User: The target is a DUF4926 domain-containing protein from Cyanophyceae: MTQPKLLDTVALLIKLPSDRLSLVEENSLALEELPIGLVGTIVHIYDRDDALCRYLVEFSDSQGREYAMATLQAQDFLVLQYELVTV

The starting antibody Fv, numbered sequentially along each chain, is: VH: EVQLVQSGAEVKKPGASVKVSCKASGYTRGHHEYHWVRQAPGQGLEWIGGILVVDGFTYYRRKFQGRVTMTADTSTSTVYMELSSLRSEDTAVYYCARVRLPGRYRLGGIYYWGQGTLVTVSS VL: DVQVTQSPSSLSASVGDRVTITCRSSQSLLGSDGYIYLSWYLHKPGKAPQLLIYDASSRASGVPDRFSGSGSGTDFTLTISSLQPEDFATYYCLQSKSSPYTFGQGTKVEIK

Folding the sequences together gives this model.
């Protein structure tokens, strides 16, 4: 029932090899792969009436600077939702 | 630097098909979003469709749906557009193009363009 | 489908003139991500189109400072502050917020 939306925070459910990545600076940083559980943000949705959506997900470093993007299907990530739990 | 080189001009009869190739060279790693755009004589630019190279996901302008097929071969960094059931009004220059990722959080515009391929449809 | 309409369809100008071209969209091109899905292209006969402006106002790499873009969610302007001989061409806006992507009709800038 939950459809991913623009600006949703997501976590990878798959490893992403470097050939699946678009780097912010094409020759500035060599990444080997992105791990399962890495958190990113949906920044674009490719949508068609008769096909599954594709989601452009942006990954940022610890200071919020973007460094890579990947195009994913919904099964490739988990949309993160948090609730405060009172003990 | 990315360069897009398209296949040469084609002359076709009505009802035939044409397949135009677009080979990318230079730094081509990462996300590849390609578009095909045409210009008929005396007309403006017309978007035909696009393809996401990573999994071959395509989206077409409705008027071309059923006549156009876009494919990609990642091993050769080449994308293709095939247009079938050609009509005289399909005479145009066909461009392949690719989006450039900007240096910030945003998609860039369609920055890389091929040289164009003239397709002539005549009896 | 999102429609974009350019104005004027053509204009005549001299080298050094300030040129203003408008593009109006039938729907807002501002995405919820803050990106504005409007870009401008220059096209000369026998040459490939050239990206000038993306994100409504961001100049593409290698594009001279005389080109500037501005716009709200539906109304956009391309300005050439001082027209040069190489700027005589046809200019197009493109919306890329939703499929199908749509070009404006074009604005031909001719030498006076």
């Amino acid at each position: 029932m939950t459809q991913p939306k623009l600006l949703d925070t997501v976590a990878l459910l798959i490893k992403l090899p470097s050939d699946r990545l678009s780097l912010v600076e094409e020759n500035s940083l060599a990444l080997e792969e992105l791990p399962i559980g890495l958190v990113g943000t949906i920044v674009h949705i490719y949508d068609r009436d008769d096909a599954l959506c594709r989601y452009l997900v942006e990954f940022s470093d610890s200071q919020g600077r973007e460094y890579a993007m990947a195009t994913l299907q919904a099964q490739d990530f988990l949309v993160l939702q948090y609730e405060l739990v009172t003990v | 630097e990315v360069q897009l080189v398209q296949s040469g001009a084609e002359v076709k009869k009505p009802g035939a098909s044409v397949k135009v190739s677009c080979k990318a060279s230079g730094y081509t790693r990462g996300h590849h979003e390609y578009h095909w755009v045409r210009q008929a004589p005396g007309q403006g630019l017309e978007w035909i469709g696009g393809i996401l190279v990573v999994d071959g996901f395509t989206y077409y302008r409705r008027k071309f749906q059923g006549r156009v097929t876009m494919t990609a071969d990642t091993s050769t960094s080449t994308v293709y557009m095939e247009l079938s059931s050609l009509r005289s009004e399909d005479t145009a220059v066909y461009y392949c193009a690719r989006v450039r990722l900007p240096g910030r959080y945003r998609l860039g515009g369609i920055y890389y363009w091929g040289q164009g391929t003239l397709v002539t449809v005549s009896s | 489908d999102v429609q974009v309409t350019q104005s004027p369809s053509s204009l005549s100008a001299s080298v050094g003139d300030r040129v203003t071209i408008t593009c109006r969209s039938s729907q807002s091109l501002l995405g919820s991500d803050g990106y504005i899905y409007l870009s401008w292209y220059l096209h000369k006969p026998g040459k490939a189109p050239q990206l000038l402006i993306y994100d409504a106002s961001s100049r593409a790499s290698g594009v001279p400072d005389r080109f500037s873009g501005s716009g709200s969610g539906t109304d956009f302007t391309l300005t050439i502050s001082s027209l040069q001989p190489e700027d005589f061409a046809t200019y197009y806006c493109l919306q890329s917020k939703s499929s199908p992507y749509t070009f404006g009709q074009g604005t031909k800038v001719e030498i006076k």

Advisor: All structures and binding changes discussed here are computed predictions, not measurements.

User: In what direction, if any, does light S32P move binding?

Advisor: Upward, by prediction. The CDR-L1 serine only grazes target L6 and L7, whereas proline rests against L6. Its nonpolar ring probably suits that leucine better. This mutant becomes the template, the best design so far, on which further mutations are made.

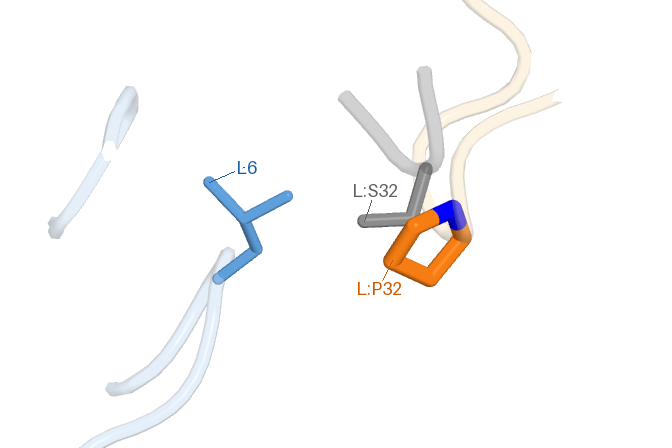
Light S32P beside target L6, with the old side chain gray, the new one orange and target residues blue. Here and below, any dashes link polar atoms that lie close in one sampled model; only those that persist from model to model count as bonds in the text.

User: Do heavy R29Y, E33Y, F57L and R106H strengthen or weaken the complex?

Advisor: They are predicted to weaken it greatly. In the template, heavy E33 hydrogen-bonds to target Y46, and heavy F57 lies against target Y46, R48 and L52 through R54. Disturbing these contacts may be responsible, but the mutant cannot be placed reliably. The template stays.

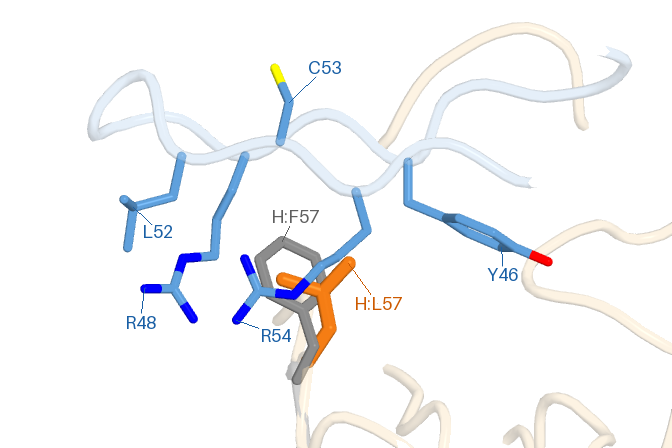
Heavy F57L, overlaid on the template's pose, with target Y46, R48 and R54.

User: What is the expected effect of heavy D55S with G103R?

Advisor: They are expected to diminish binding. Serine removes the charge that pairs with target R54, and arginine adds bulk where glycine skims target M69. Either could hurt, though the mutant's binding geometry is uncertain. Neither is kept.

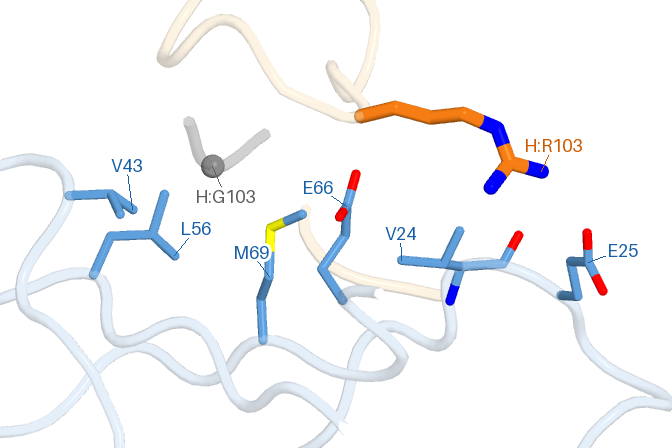
Heavy G103R, overlaid on the template's pose, near target V24, E66 and M69.

User: Which way do heavy Y59F and light Y101M move binding?

Advisor: Sharply upward, in the prediction. Without its hydroxyl, heavy 59 stays against target Y46 but leaves target R48, which gains a hydrogen bond from heavy T58. Light 101 gives up a marginal contact with target H44. These modest changes don't reveal which mutation matters more. Both enter the template.

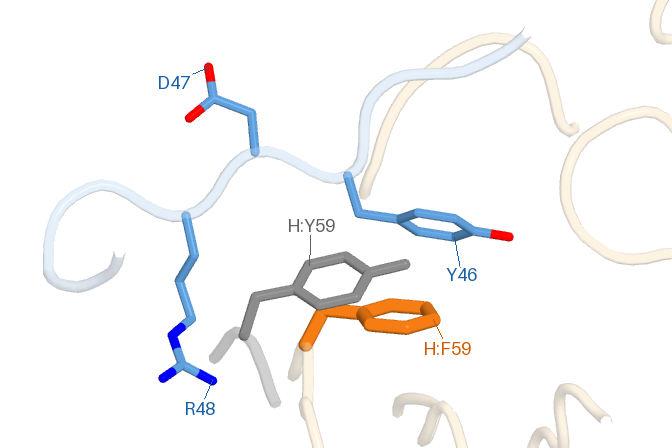
Heavy Y59F with target Y46, D47 and R48.

User: Is the complex stronger or weaker with heavy T58P, L101F and L107H plus light D33G?

Advisor: Weaker, as modelled. Proline keeps the backbone hydrogen bond to target R48 but lacks threonine's second one. In CDR-H3, heavy L101 fits against target S22, V24 and M69, and heavy L107 against V24, while their replacements make little contact. Light D33 has almost none to lose. Poorer packing plausibly contributes, and the template stands.

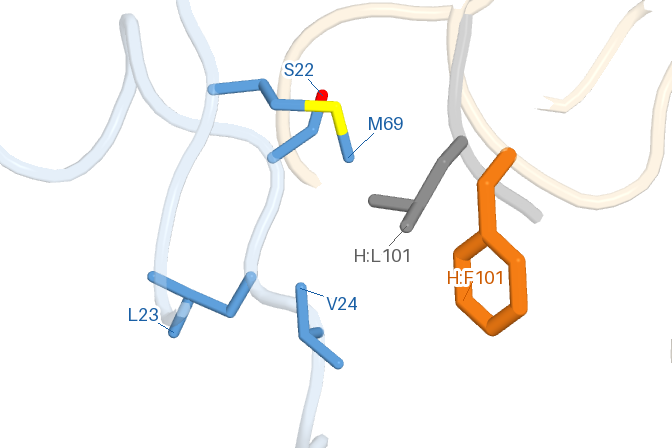
Heavy L101F with target S22, L23, V24 and M69.

User: What should I expect from heavy H31F and R106P?

Advisor: Diminished predicted binding. Phenylalanine still touches target T71, but the hydrogen bonds to T71 and the target L21 backbone disappear. Proline forfeits arginine's salt bridges to target E58 and E66. Both remove polar contacts, and neither is carried forward.

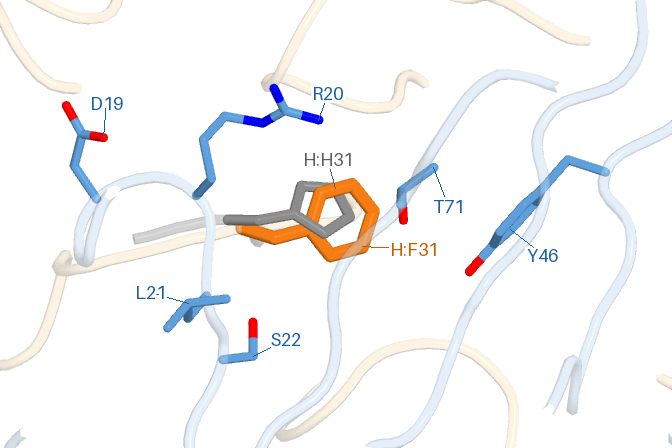
Heavy H31F with target L21, S22, Y46 and T71.

User: In what direction does heavy F59Y take binding?

Advisor: Downward, by prediction. Either ring meets target Y46, but with tyrosine restored, nearby heavy F57 loses its own contact with Y46. This single reversal suggests that the hydroxyl is unwelcome and that its removal supplies some of the earlier gain. The template keeps phenylalanine.

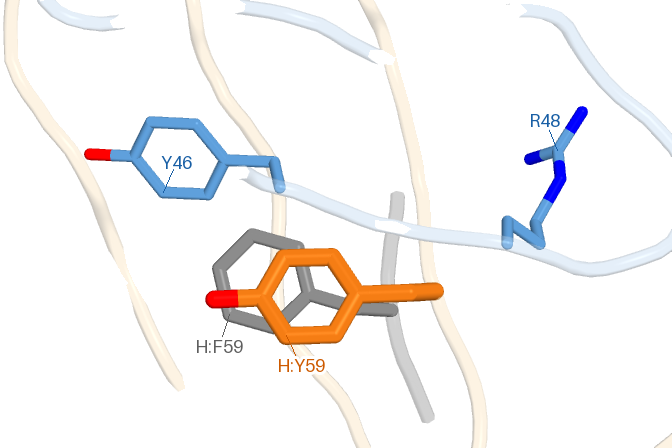
Heavy F59Y with target Y46 and R48.

User: Do heavy D55N, F57A, G103Q and R106N strengthen or weaken the complex?

Advisor: They weaken the modelled complex severely, leaving no dependable pose. The mutant lacks the charges that pair with target R54, E58 and E66, and the ring that covers target Y46, R48 and R54. It also replaces a glycine whose backbone bonds to Y46. No single cause can be assigned, and the template is unchanged.

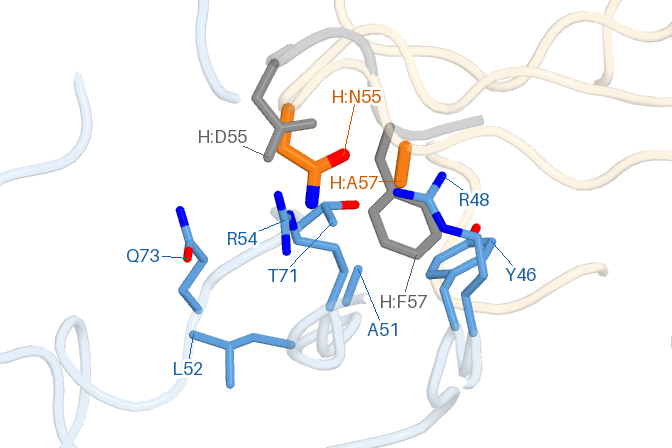
Heavy F57A and D55N, overlaid on the template's pose, with target Y46, R48 and R54.

User: What is the expected effect of heavy G108R?

Advisor: It is expected to diminish binding. Glycine has no stable contact, while arginine leans on target H44 and hydrogen-bonds to it. Elsewhere in CDR-H3, however, heavy L101, P102 and R104 lose contacts with target V24, L56 and E58, respectively. Accommodating arginine seems to cost this loop more than it gains, so the template stays.

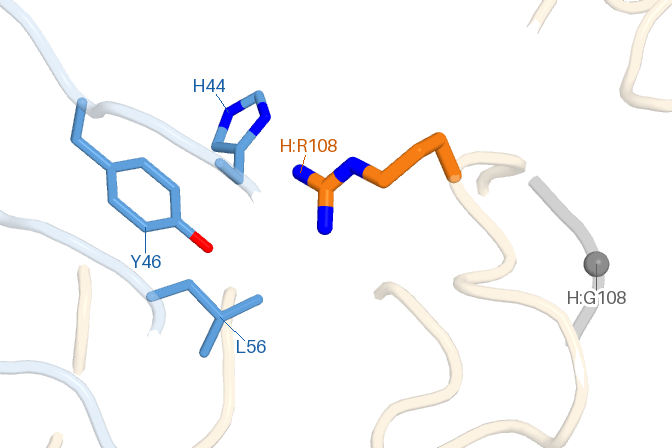
Heavy G108R, with the old binder overlaid on the new pose, near target H44, Y46 and L56.

User: Where do heavy F59E and R100A move binding?

Advisor: Steeply downward, as computed. Glutamate abandons phenylalanine's contact with target Y46 and sits at the edge of target D47, probably a poor place for another negative charge. Heavy R100 only brushes target E26, but CDR-H3 contacts with target V24 and L56 also vanish, so either mutation could contribute. Both are dropped.

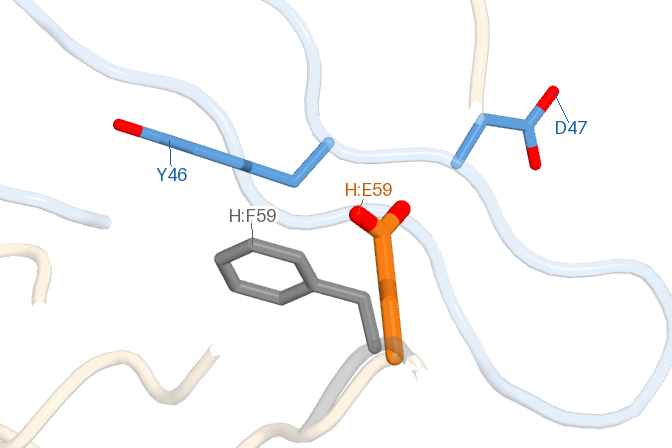
Heavy F59E with target Y46 and D47.

User: Do heavy H32K, T58W, G108R and G109V strengthen or weaken the complex?

Advisor: They are predicted to strengthen it. Tryptophan keeps the backbone bond to target R48 and replaces threonine's other hydrogen bond with packing against that arginine. Heavy R108 bonds to target H44 and now also reaches Y46 and L56, while heavy K32 and V109 make no lasting contact. The pose shifts: heavy R29 pairs backbones with target L23, and heavy H31 trades its bonds to target L21, S22 and T71 for one to Y46.

Since heavy G108R alone is unfavorable, its value apparently depends on its companions. All four join the template.

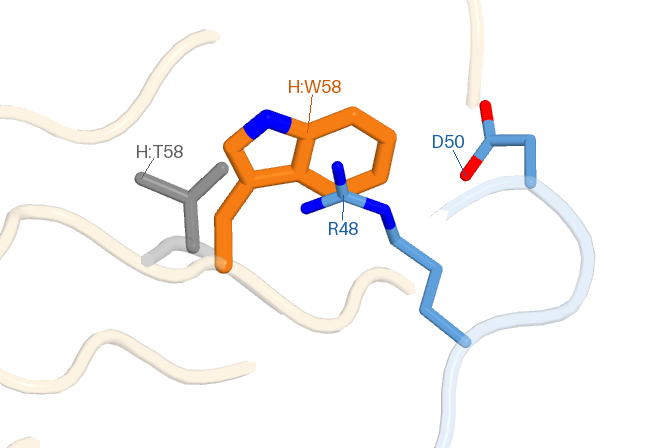
Heavy T58W with target R48 and D50.

User: How is heavy F57V expected to affect binding?

Advisor: It is expected to diminish it. Phenylalanine spans target Y46, R48 and R54, whereas valine reaches only R54. It is probably too short to cover the patch, so phenylalanine stays.

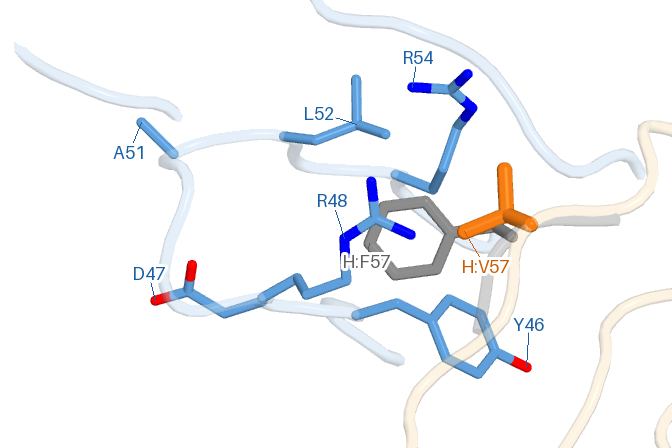
Heavy F57V with target Y46, R48 and R54.

User: In what direction, if any, does heavy F59I move binding?

Advisor: Predicted binding stays about level. Isoleucine rests on target Y46 as phenylalanine does, suggesting that nonpolar bulk matters here more than an aromatic ring. With no clear gain, the template is retained.

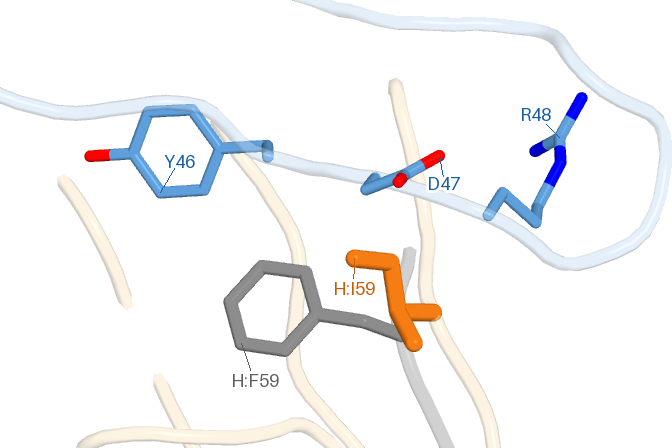
Heavy F59I with target Y46, D47 and R48.

User: Is the complex stronger or weaker with heavy Y27R and D55E?

Advisor: Much the same, by prediction. Arginine loses tyrosine's packing against target E25 and E26, though heavy R29 picks up contacts with E26. At heavy 55, glutamate touches target T71 instead of forming aspartate's salt bridge with target R54. Gains and losses may cancel, and neither mutation is adopted.

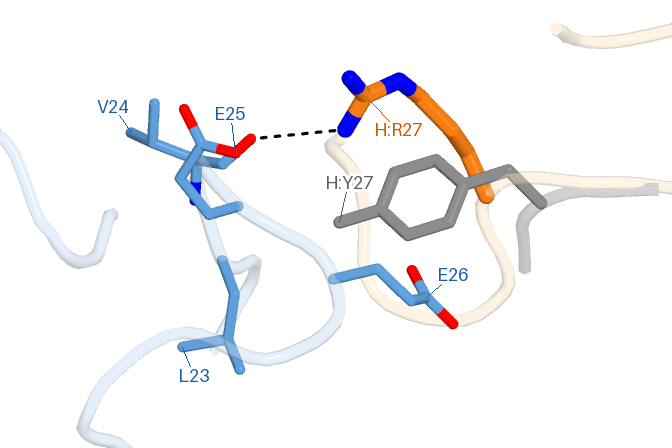
Heavy Y27R with target V24, E25 and E26.

User: What is the expected effect of heavy R29L, W58D, L101Y and R106Y?

Advisor: They are expected to diminish binding greatly. Aspartate forms a salt bridge with target R48, and both tyrosines find packing around target M69. But the pose shifts, and the binder loses heavy R29's backbone bond to target L23, the tryptophan against R48, and heavy R106's salt bridge to target E58. The new contacts apparently cannot compensate, so the template stands.

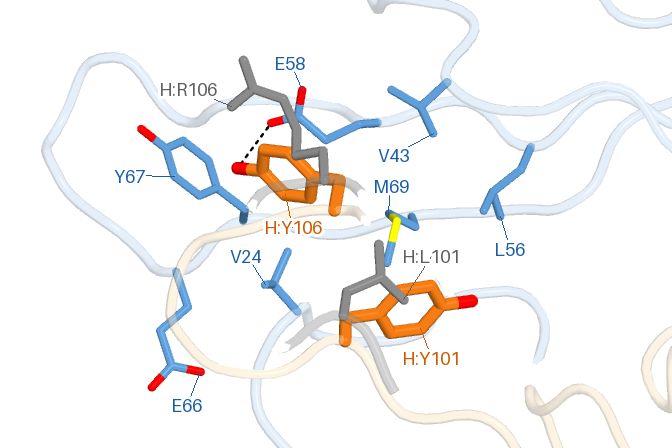
Heavy R106Y and L101Y with target V24, L56, E58 and M69.

User: Which way does binding go with heavy Y27K, L52W, R106N and R108H?

Advisor: Far downward, in the prediction. Lysine and asparagine give up contacts with the acidic target residues E25, E26 and E58. In a shifted pose, tryptophan meets target T71 rather than leucine's partners, Y46 and R54. Histidine still bonds to target H44 but lacks arginine's reach to Y46 and L56. The losses are widespread, and none of these mutations is kept.

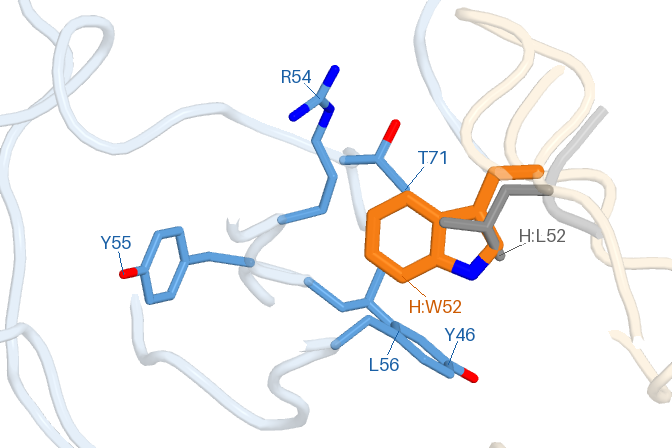
Heavy L52W with target Y46, R54 and T71.

User: Does heavy F57E strengthen or weaken the complex?

Advisor: It is predicted to weaken it greatly. Glutamate makes salt bridges with target R48 and R54, but loses the ring's packing against Y46 and R48. Charge pairing seems a poor substitute for a broad nonpolar face here, perhaps because a carboxylate is costly to pull out of water. Phenylalanine remains.

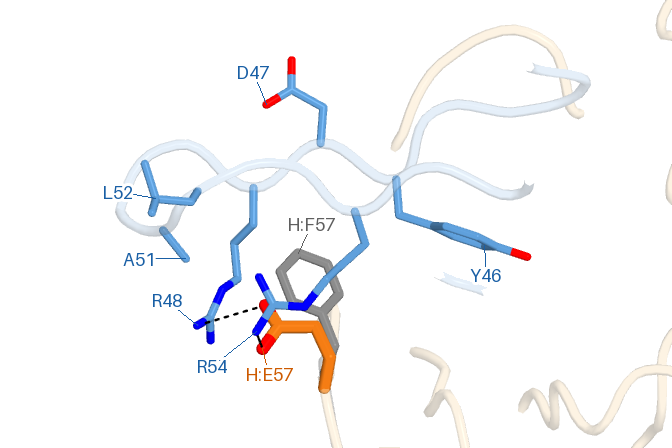
Heavy F57E among target Y46, R48 and R54.

User: What should I expect from heavy F57K?

Advisor: Greatly diminished predicted binding. Lysine bonds to the backbone of target L52 and still touches R54, but it loses the packing against Y46 and R48 and brings positive charge near both target arginines. Repulsion probably compounds the loss of the ring. The template is unchanged.

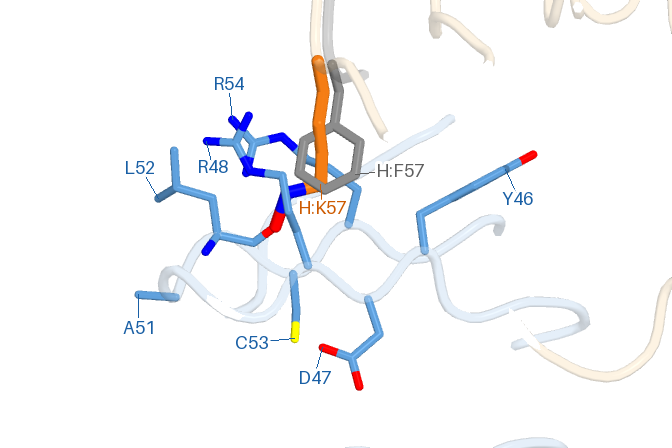
Heavy F57K with target R48, L52 and R54.

User: Which design ranks best overall?

Advisor: The template carrying heavy H32K, T58W, Y59F, G108R and G109V with light S32P and Y101M, which is predicted to bind far better than the start: VH: EVQLVQSGAEVKKPGASVKVSCKASGYTRGHKEYHWVRQAPGQGLEWIGGILVVDGFWFYRRKFQGRVTMTADTSTSTVYMELSSLRSEDTAVYYCARVRLPGRYRLRVIYYWGQGTLVTVSS VL: DVQVTQSPSSLSASVGDRVTITCRSSQSLLGPDGYIYLSWYLHKPGKAPQLLIYDASSRASGVPDRFSGSGSGTDFTLTISSLQPEDFATYYCLQSKSSPMTFGQGTKVEIK

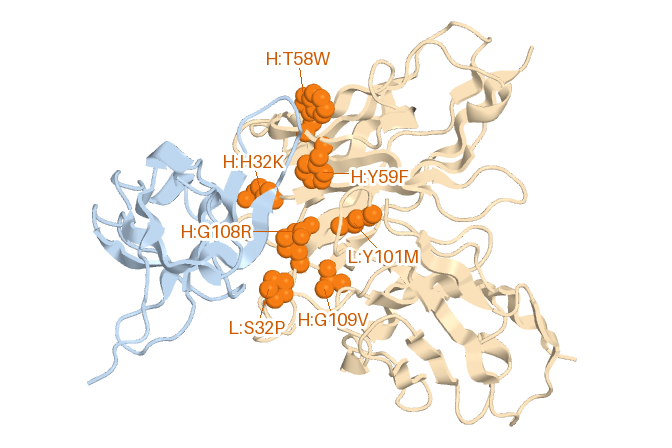
The whole final complex, with the target pale blue, the binder pale orange and side chains that differ from the start as orange spheres.

User: What does this target want from a binder?

Advisor: The predictions favor nonpolar cover from CDR-H2 over target Y46, R48 and R54. The clearest preferences are phenylalanine at heavy 57 and phenylalanine or isoleucine at heavy 59, with heavy L52 and W58 completing the patch. Separately, proline at light 32 suits target L6.

Other assignments rest on combined mutations and are less certain. Heavy H31 and E33 offer hydrogen bonds to target Y46, heavy R29 pairs backbones with target L23, heavy L101 covers target M69, and heavy R106 supplies positive charge for target E58. Heavy R108 reaches target H44 but is favored only alongside its companion mutations. Heavy D55 pairs with target R54, though that bridge can be lost without a clear penalty.

The predictions disfavor small or charged residues at heavy 57, tyrosine and probably glutamate at heavy 59, and combinations that strip CDR-H3 of its contacts. A new salt bridge or hydrogen bond tends not to repay the loss of existing packing.